Side-chain changes in an antibody Fv directed at a winged helix-turn-helix protein

The target is a winged helix-turn-helix domain-containing protein from Betaproteobacteria, or possibly one domain of it: MTAQNQFDPSDTTKGRQRATLYTDLRKGTVSTIHAREVLGIMSPAARIMELRRQGHKIVTRAARVVDAAGVSHRSAIYELIVGAA

The starting antibody Fv has these heavy and light chains: VH: DVQLQESGPSLVKPSQTLSLTCSVTGDSISVFSWSWIRKFPGNRLEYMGYVYYTDYADYNPSLKSRISITRDTSKNQYYLDLNSVTTEDTATYYCANSNGNYWGQGTLVTVSA VL: DIVLTQSPATLSVTPGNSVSLSCRASQSIREYVHWYQQKSHESPRLLIKYGYFRLSGIPSRFRGRGRGTRFRLSINSVETEDFGMYFCQQVASEPWTFGGGTKLEIK

The two are predicted to dock like this:
Amino acid sequence: MTAQNQFDPSDTTKGRQRATLYTDLRKGTVSTIHAREVLGIMSPAARIMELRRQGHKIVTRAARVVDAAGVSHRSAIYELIVGAA
Amino acid sequence: DVQLQESGPSLVKPSQTLSLTCSVTGDSISVFSWSWIRKFPGNRLEYMGYVYYTDYADYNPSLKSRISITRDTSKNQYYLDLNSVTTEDTATYYCANSNGNYWGQGTLVTVSA
Amino acid sequence: DIVLTQSPATLSVTPGNSVSLSCRASQSIREYVHWYQQKSHESPRLLIKYGYFRLSGIPSRFRGRGRGTRFRLSINSVETEDFGMYFCQQVASEPWTFGGGTKLEIK
């Protein structure tokens, strides 16, 4: 019996991306640009939605973010709220 | 456990440059953003600005002609330079991560002749 | 710049009573407000993020509410360690600004 239909390799990759993103979210605010440039996560909004489904409280807001080329953008930023209810 | 500590002179003469260092332990400053805030006599807080992980900084427009915030990731330190100070720059200066979760203990800088 | 107006400037209270501190924004900031406490000779301490998220280690007697331009920090049954300065901060639009503070003092 082959395992070809039992496992989606992208689920494992998404799992690693969520773990990486979560680690940084516990340390500070993560922008879309940060997720892509520093964490190598091309679809951070999708990972954020999945973390929210897991019960994590994550606020999205817009903020001024300066990318590696020095260009200022208004970009989505994500912040994990760790605390009492 | 992240800790921030301000260091620098406690007395600066008018027209000089106020220079402070924030030393960070327990996490790297190579990512995220790192801020300076000051509290004036009379309990008014002013957000001065922050430096991004790209070494780009964003400043309060009220200070933009006089302020520079820089970092040295090899020392895990970031810096405040405030030029042409007057007695109105007398304040307690704090370094903090931009989320506001971690603050230094603050350092009082008096500008006096 | 977004101006935050805190009122009252000073609030005198007997321990055990409850208080409500006001923060008004000059324009809508949705729920993008934080609340800090600062006791004498201490650094500001973050209590509430984004209007109502109480941080770990913050007693449940602290409660934030509000949206848009009007925000409140409630302290139910004030304890002696609660006296000090309270500041609101907006994070909706740069430069991020603080309110002028409310001093909570013993009556």

The site spans a helical face of the target, from Asp24 to Val38, and neighbouring strands that carry Arg61, Arg64, Val66 and Glu79. Numbering is sequential along each chain, and antibody residues are marked heavy or light. Nothing here is measured in a laboratory: the structures and the effect of each change are both predictions. Each mutant is built on, and compared with, the current lead, which is initially the starting Fv.

(1) The first mutant changes heavy aspartate 58 to phenylalanine, in CDR-H2, where the aspartate forms a salt bridge with target Arg64. The change is predicted to weaken binding and is dropped. Phenylalanine finds no stable contact, and heavy Tyr52 trades its hydrogen bond to the target Arg64 backbone for one to Ser31. Losing the charge pair probably unsettles this loop.

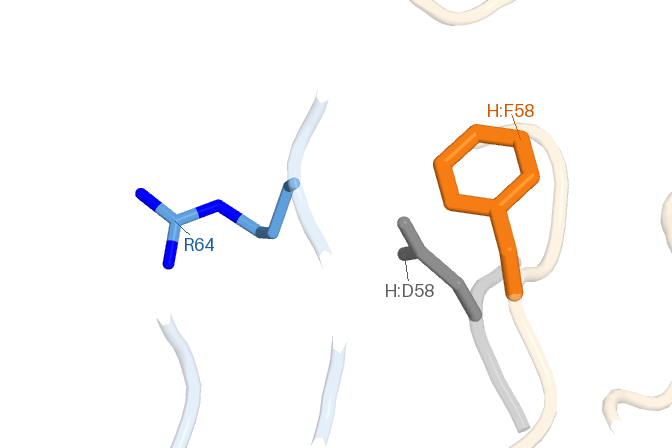
Heavy aspartate 58 to phenylalanine beside target Arg64, with the old side chain in gray, the new one in orange and target residues in blue. These views use one predicted model apiece and draw its polar contacts as dashes; a bond that most other predictions lack is treated as absent in the text.

(2) Three changes come together: heavy phenylalanine 32 to histidine, heavy asparagine 99 to threonine and light phenylalanine 53 to tyrosine. Heavy Phe32 (CDR-H1) lies against target Asp24, Lys27, Gly28 and His34. Heavy Asn99 (CDR-H3) touches target Gly28 and hydrogen-bonds to Thr29, while light Phe53 (CDR-L2) rests on target Lys57 and Ile81. The mutant ranks higher and becomes the current lead. The histidine keeps the old packing and adds hydrogen bonds to target Asp24, the threonine gives up target Thr29 but reaches Glu79, and the tyrosine extends to target Val59 and Ala84. Light Ser56 also bonds to the target Gly83 backbone. Rings bearing polar groups may suit these partly polar surfaces, but no single change can be credited.

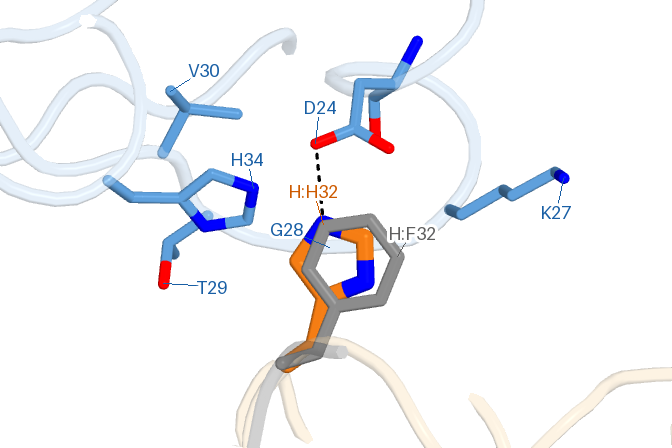
Heavy phenylalanine 32 to histidine among target Asp24, Lys27, Gly28 and His34.

(3) Heavy tyrosine 52 to methionine replaces a CDR-H2 ring that covers target Val65 and Val66 and hydrogen-bonds to the Arg64 backbone. Predicted affinity falls sharply, and the lead stands. Methionine retains only target Val65, and the salt bridge from heavy Asp58 to target Arg64 disappears too. The rigid ring and its hydroxyl likely hold the loop against the strand in a way that a flexible chain cannot.

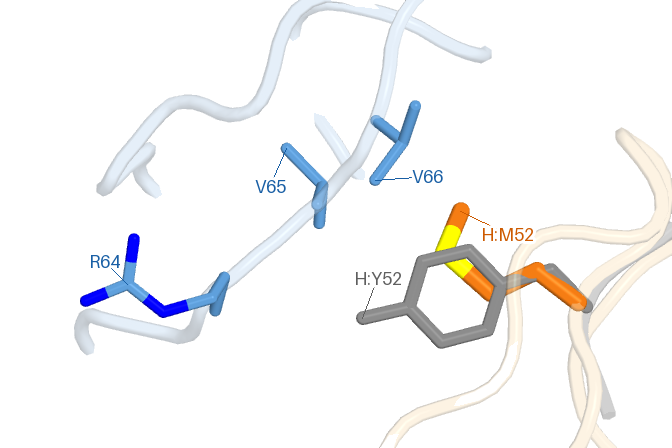
Heavy tyrosine 52 to methionine near target Arg64, Val65 and Val66.

(4) Further along CDR-H2, the change is heavy tyrosine 56 to leucine, at a position touching target Val66 and Gly70. The ranking is essentially unchanged, so tyrosine stays. Leucine reaches the same residues, which suggests that nonpolar bulk is enough here.

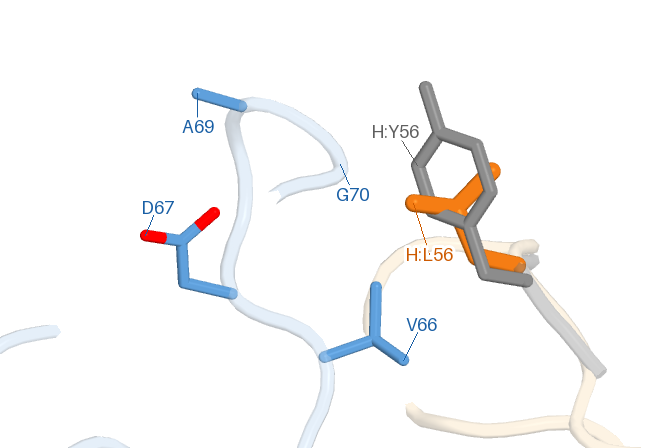
Heavy tyrosine 56 to leucine beside target Val66 and Gly70.

(5) Light tyrosine 50 to isoleucine alters a CDR-L2 residue that lies across target Val59, Arg61, Glu79 and Ile81 and hydrogen-bonds to both Arg61 and Glu79. This mutant ranks far lower and is discarded. Its position on the target cannot be modelled reliably, so its contacts are unknown. Isoleucine plausibly fails because it offers neither a flat ring nor a hydroxyl for the charged pair.

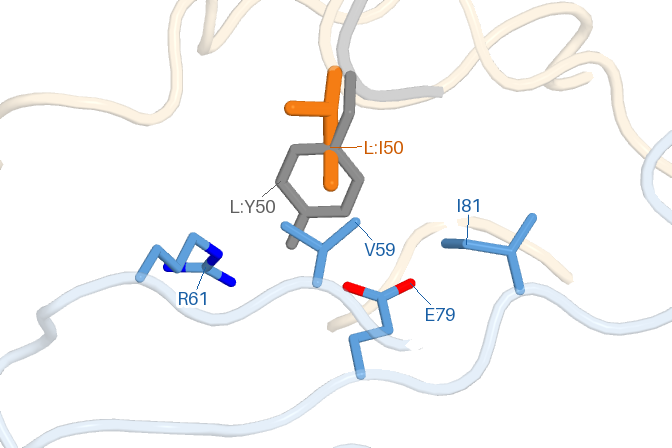
Light tyrosine 50 to isoleucine, laid onto the earlier design's pose, with target Val59, Arg61, Glu79 and Ile81.

(6) The same contacts are at stake in light tyrosine 50 to tryptophan. The change is predicted to weaken binding greatly, again without a trustworthy model of the complex, and tyrosine is retained. An aromatic ring alone appears insufficient. Taken with the isoleucine result, this suggests that the site needs tyrosine's particular size and hydroxyl placement.

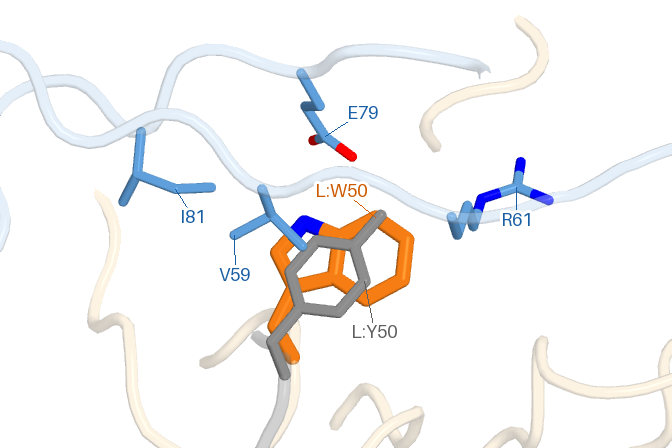
Light tyrosine 50 to tryptophan among target Val59, Arg61, Glu79 and Ile81.

(7) In CDR-H1, heavy aspartate 27 to tyrosine replaces a residue that leans on target Lys27. Predicted affinity falls, and the change is set aside. Tyrosine still touches the lysine, while distant backbone bonds from light Arg54 and Ser56 to target Ala85 and Gly83 vanish. A negative charge may be preferable beside the lysine, although no salt bridge is modelled there.

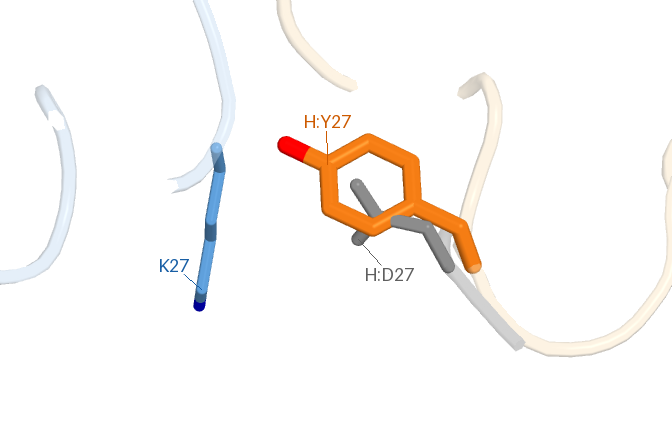
Heavy aspartate 27 to tyrosine next to target Lys27.

(8) Heavy serine 33 to leucine enlarges a CDR-H1 residue with no consistent target contact. The change is predicted to strengthen binding, and this mutant takes over as the current lead. Leucine only grazes target Thr29. However, heavy Ser98 and Thr54 gain hydrogen bonds to the backbones of target Thr29 and Val66, respectively, and heavy Tyr53 settles against target Glu37. The benefit is probably indirect, through better seating of the surrounding loops.

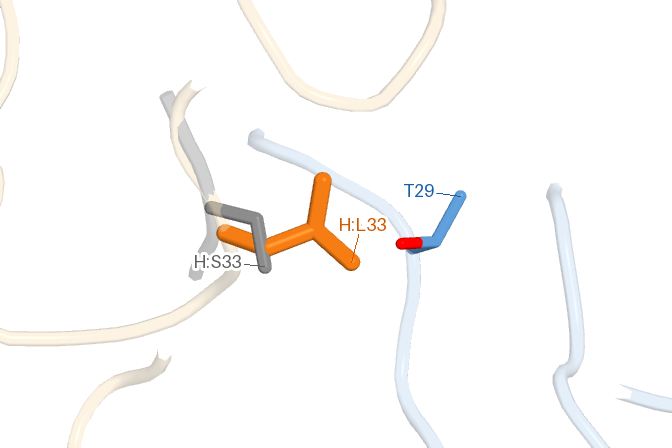
Heavy serine 33 to leucine near target Thr29.

(9) Heavy glycine 100 to phenylalanine adds a side chain at a CDR-H3 position that has no regular contact with the target. The mutant ranks higher and is carried forward as the current lead. The phenylalanine does not engage the target either. Heavy Val31 gains target His34, heavy His32 moves its backbone-directed hydrogen bond from target Asp24 to Thr29, and heavy Thr54 leaves target Ala68. These shifts do not clearly explain the gain, though replacing glycine may stiffen the loop.

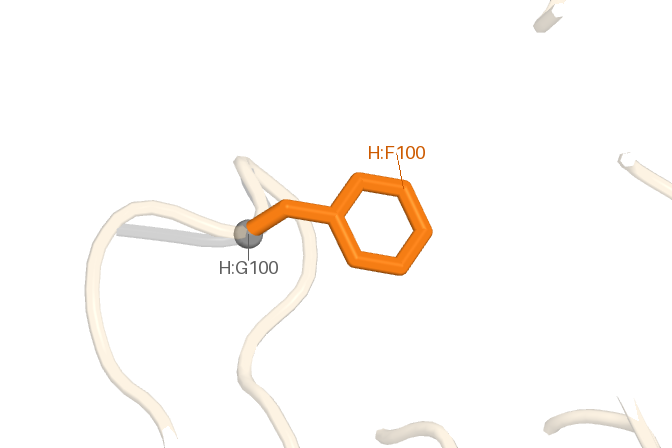
Heavy glycine 100 to phenylalanine, with no target residue close enough to be drawn.

(10) Heavy histidine 32 to glycine removes the side chain that meets target Asp24, Lys27, Gly28 and His34 and bonds to the Thr29 backbone. Predicted affinity drops, so histidine remains. Glycine merely brushes target Thr29, and several CDR-L2 contacts also go. This hollow on the helical face seems to need filling.

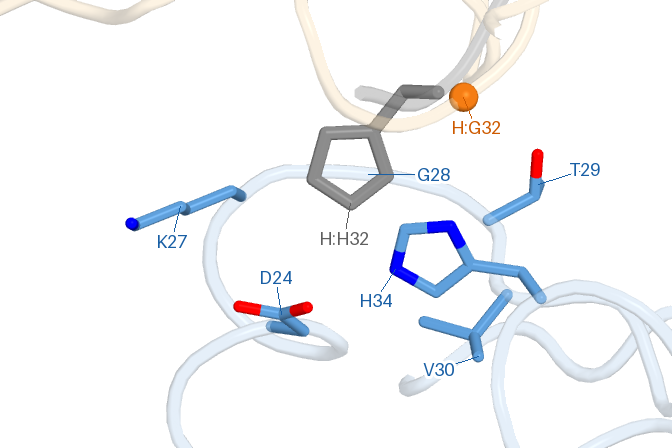
Heavy histidine 32 to glycine with target Asp24, Lys27, Gly28, Thr29 and His34.

(11) This mutant combines heavy tyrosine 53 to histidine, heavy tyrosine 56 to isoleucine and heavy serine 98 to tyrosine. In the lead, heavy Tyr53 covers target His34 and Val38 and hydrogen-bonds to Glu37, heavy Tyr56 rests on target Arg64 and Val66, and heavy Ser98 hydrogen-bonds to target Thr29. The combination ranks much lower and is rejected. The histidine loses hold of the target, the isoleucine keeps only target Val66, and the new tyrosine presses against target Thr29 and Arg61 without the serine's hydrogen bonds. Lost polar contacts are a likely cause, but the blame cannot be divided among the changes.

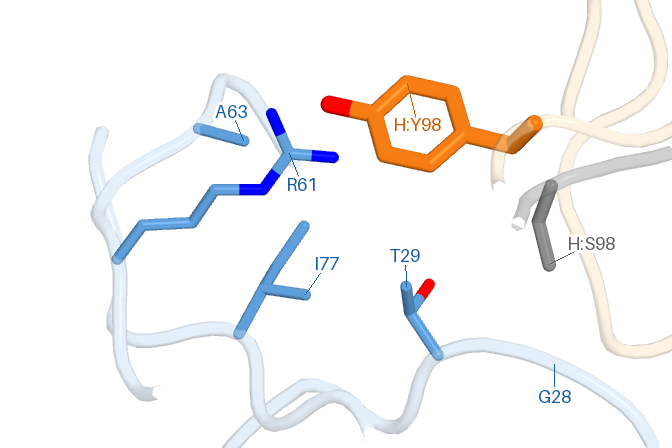
Heavy serine 98 to tyrosine near target Thr29, Arg61 and Ile77.

(12) Heavy valine 31 to tyrosine is joined by heavy alanine 57 to tyrosine and heavy aspartate 58 to phenylalanine. The valine touches target His34 and Val38, the alanine has no persistent contact, and the aspartate by now only skims target Arg64. Together the changes are predicted to weaken binding, and none is kept. Heavy Tyr31 retains only target Val38, heavy Tyr57 scarcely reaches target Val66, and heavy Phe58 again finds no partner. The added rings seem to contribute little packing. The phenylalanine is unfavourable alone in mutant 1, but its share here is uncertain.

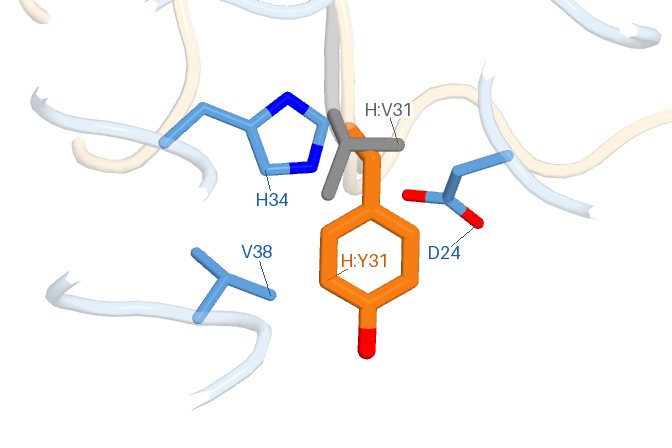
Heavy valine 31 to tyrosine near target Asp24, His34 and Val38.

(13) In CDR-L1, light tyrosine 32 to leucine replaces a residue that lies on target Arg61 and hydrogen-bonds to the Thr60 backbone. Predicted affinity holds about level, and the lead is unchanged. Leucine preserves the packing, and light Arg30 picks up the bond to target Thr60, which may compensate for the missing hydroxyl.

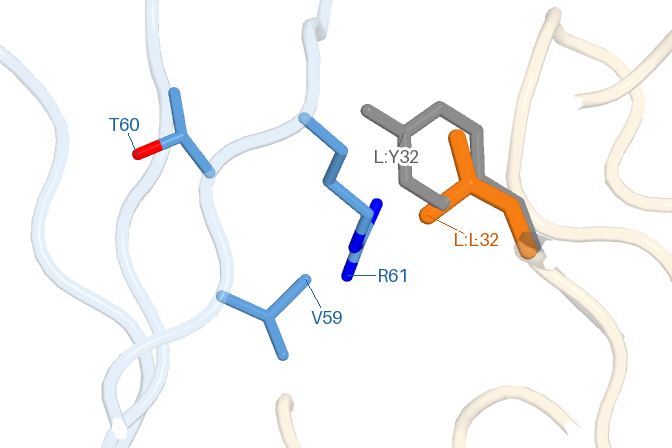
Light tyrosine 32 to leucine beside target Thr60 and Arg61.

(14) Heavy histidine 32 to arginine revisits the residue lodged among target Asp24, Lys27, Gly28, Thr29 and His34. The mutant ranks about level with the lead and is not adopted. Arginine fills the same hollow and forms a salt bridge with target Asp24, while light Ser56 loses target Gly83 and light Val91 loses its bond to target Arg61. Set beside glycine, this suggests that occupying the space matters more than adding charge.

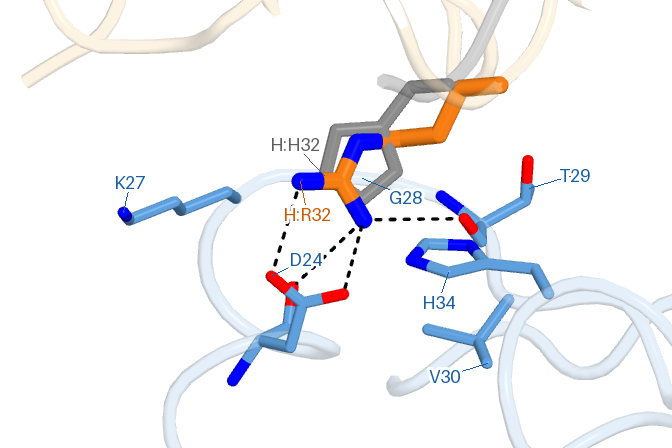
Heavy histidine 32 to arginine among target Asp24, Lys27, Thr29 and His34.

(15) Light leucine 55 to alanine shortens a CDR-L2 residue in marginal contact with target Gly83. There is no clear effect on predicted binding, and leucine stays. Alanine makes no lasting contact, and the backbone bonds from light Arg54 and Ser56 to target Ala85 and Gly83 are lost. These bonds therefore seem dispensable, and are a poor explanation for the declines in mutants 7, 10 and 12, which also lack them.

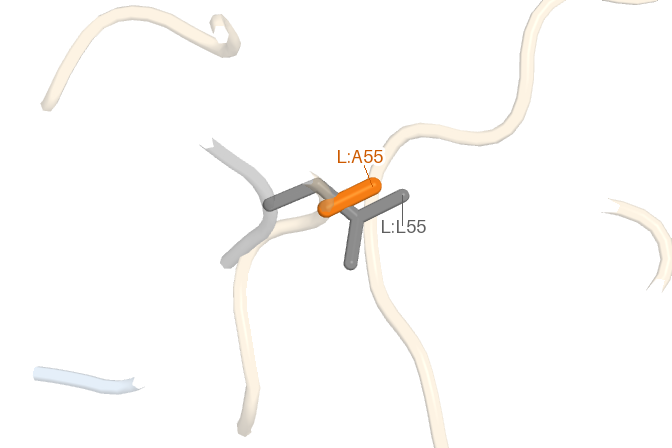
Light leucine 55 to alanine, with no target residue near enough to be drawn.

The best design overall is mutant 9, which carries heavy His32, Leu33, Thr99 and Phe100 together with light Tyr53. It ranks far higher than the starting Fv, and its interface is predicted with confidence.

Its sequence is: VH: DVQLQESGPSLVKPSQTLSLTCSVTGDSISVHLWSWIRKFPGNRLEYMGYVYYTDYADYNPSLKSRISITRDTSKNQYYLDLNSVTTEDTATYYCANSTFNYWGQGTLVTVSA VL: DIVLTQSPATLSVTPGNSVSLSCRASQSIREYVHWYQQKSHESPRLLIKYGYYRLSGIPSRFRGRGRGTRFRLSINSVETEDFGMYFCQQVASEPWTFGGGTKLEIK

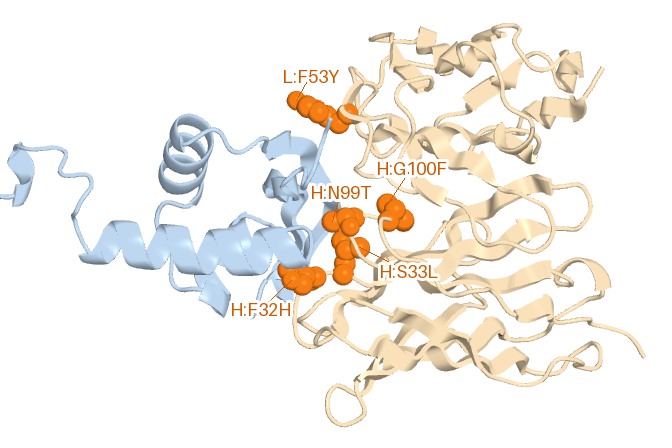
The whole final complex, with the target in pale blue, the binder in pale orange and the side chains that differ from the start as orange spheres.

For this target, the predictions most clearly favour two tyrosines: light Tyr50, spanning target Val59, Arg61, Glu79 and Ile81, and heavy Tyr52, against the strand at target Val65. Heavy position 32 needs a substantial side chain beside target Asp24 and His34, with histidine and arginine serving about equally. Aspartate is preferred to an aromatic ring at heavy positions 27 and 58, near target Lys27 and Arg64. Heavy Tyr53 and Ser98 supply hydrogen bonds to target Glu37 and Thr29 and appear worth keeping, although neither is tested alone. Heavy Leu33 and Phe100 are favoured despite little or no direct contact, while heavy position 56 and light position 32 tolerate leucine. The models argue against replacing the two anchoring tyrosines, emptying heavy position 32, or exchanging acidic residues near the target's basic side chains for bulky rings.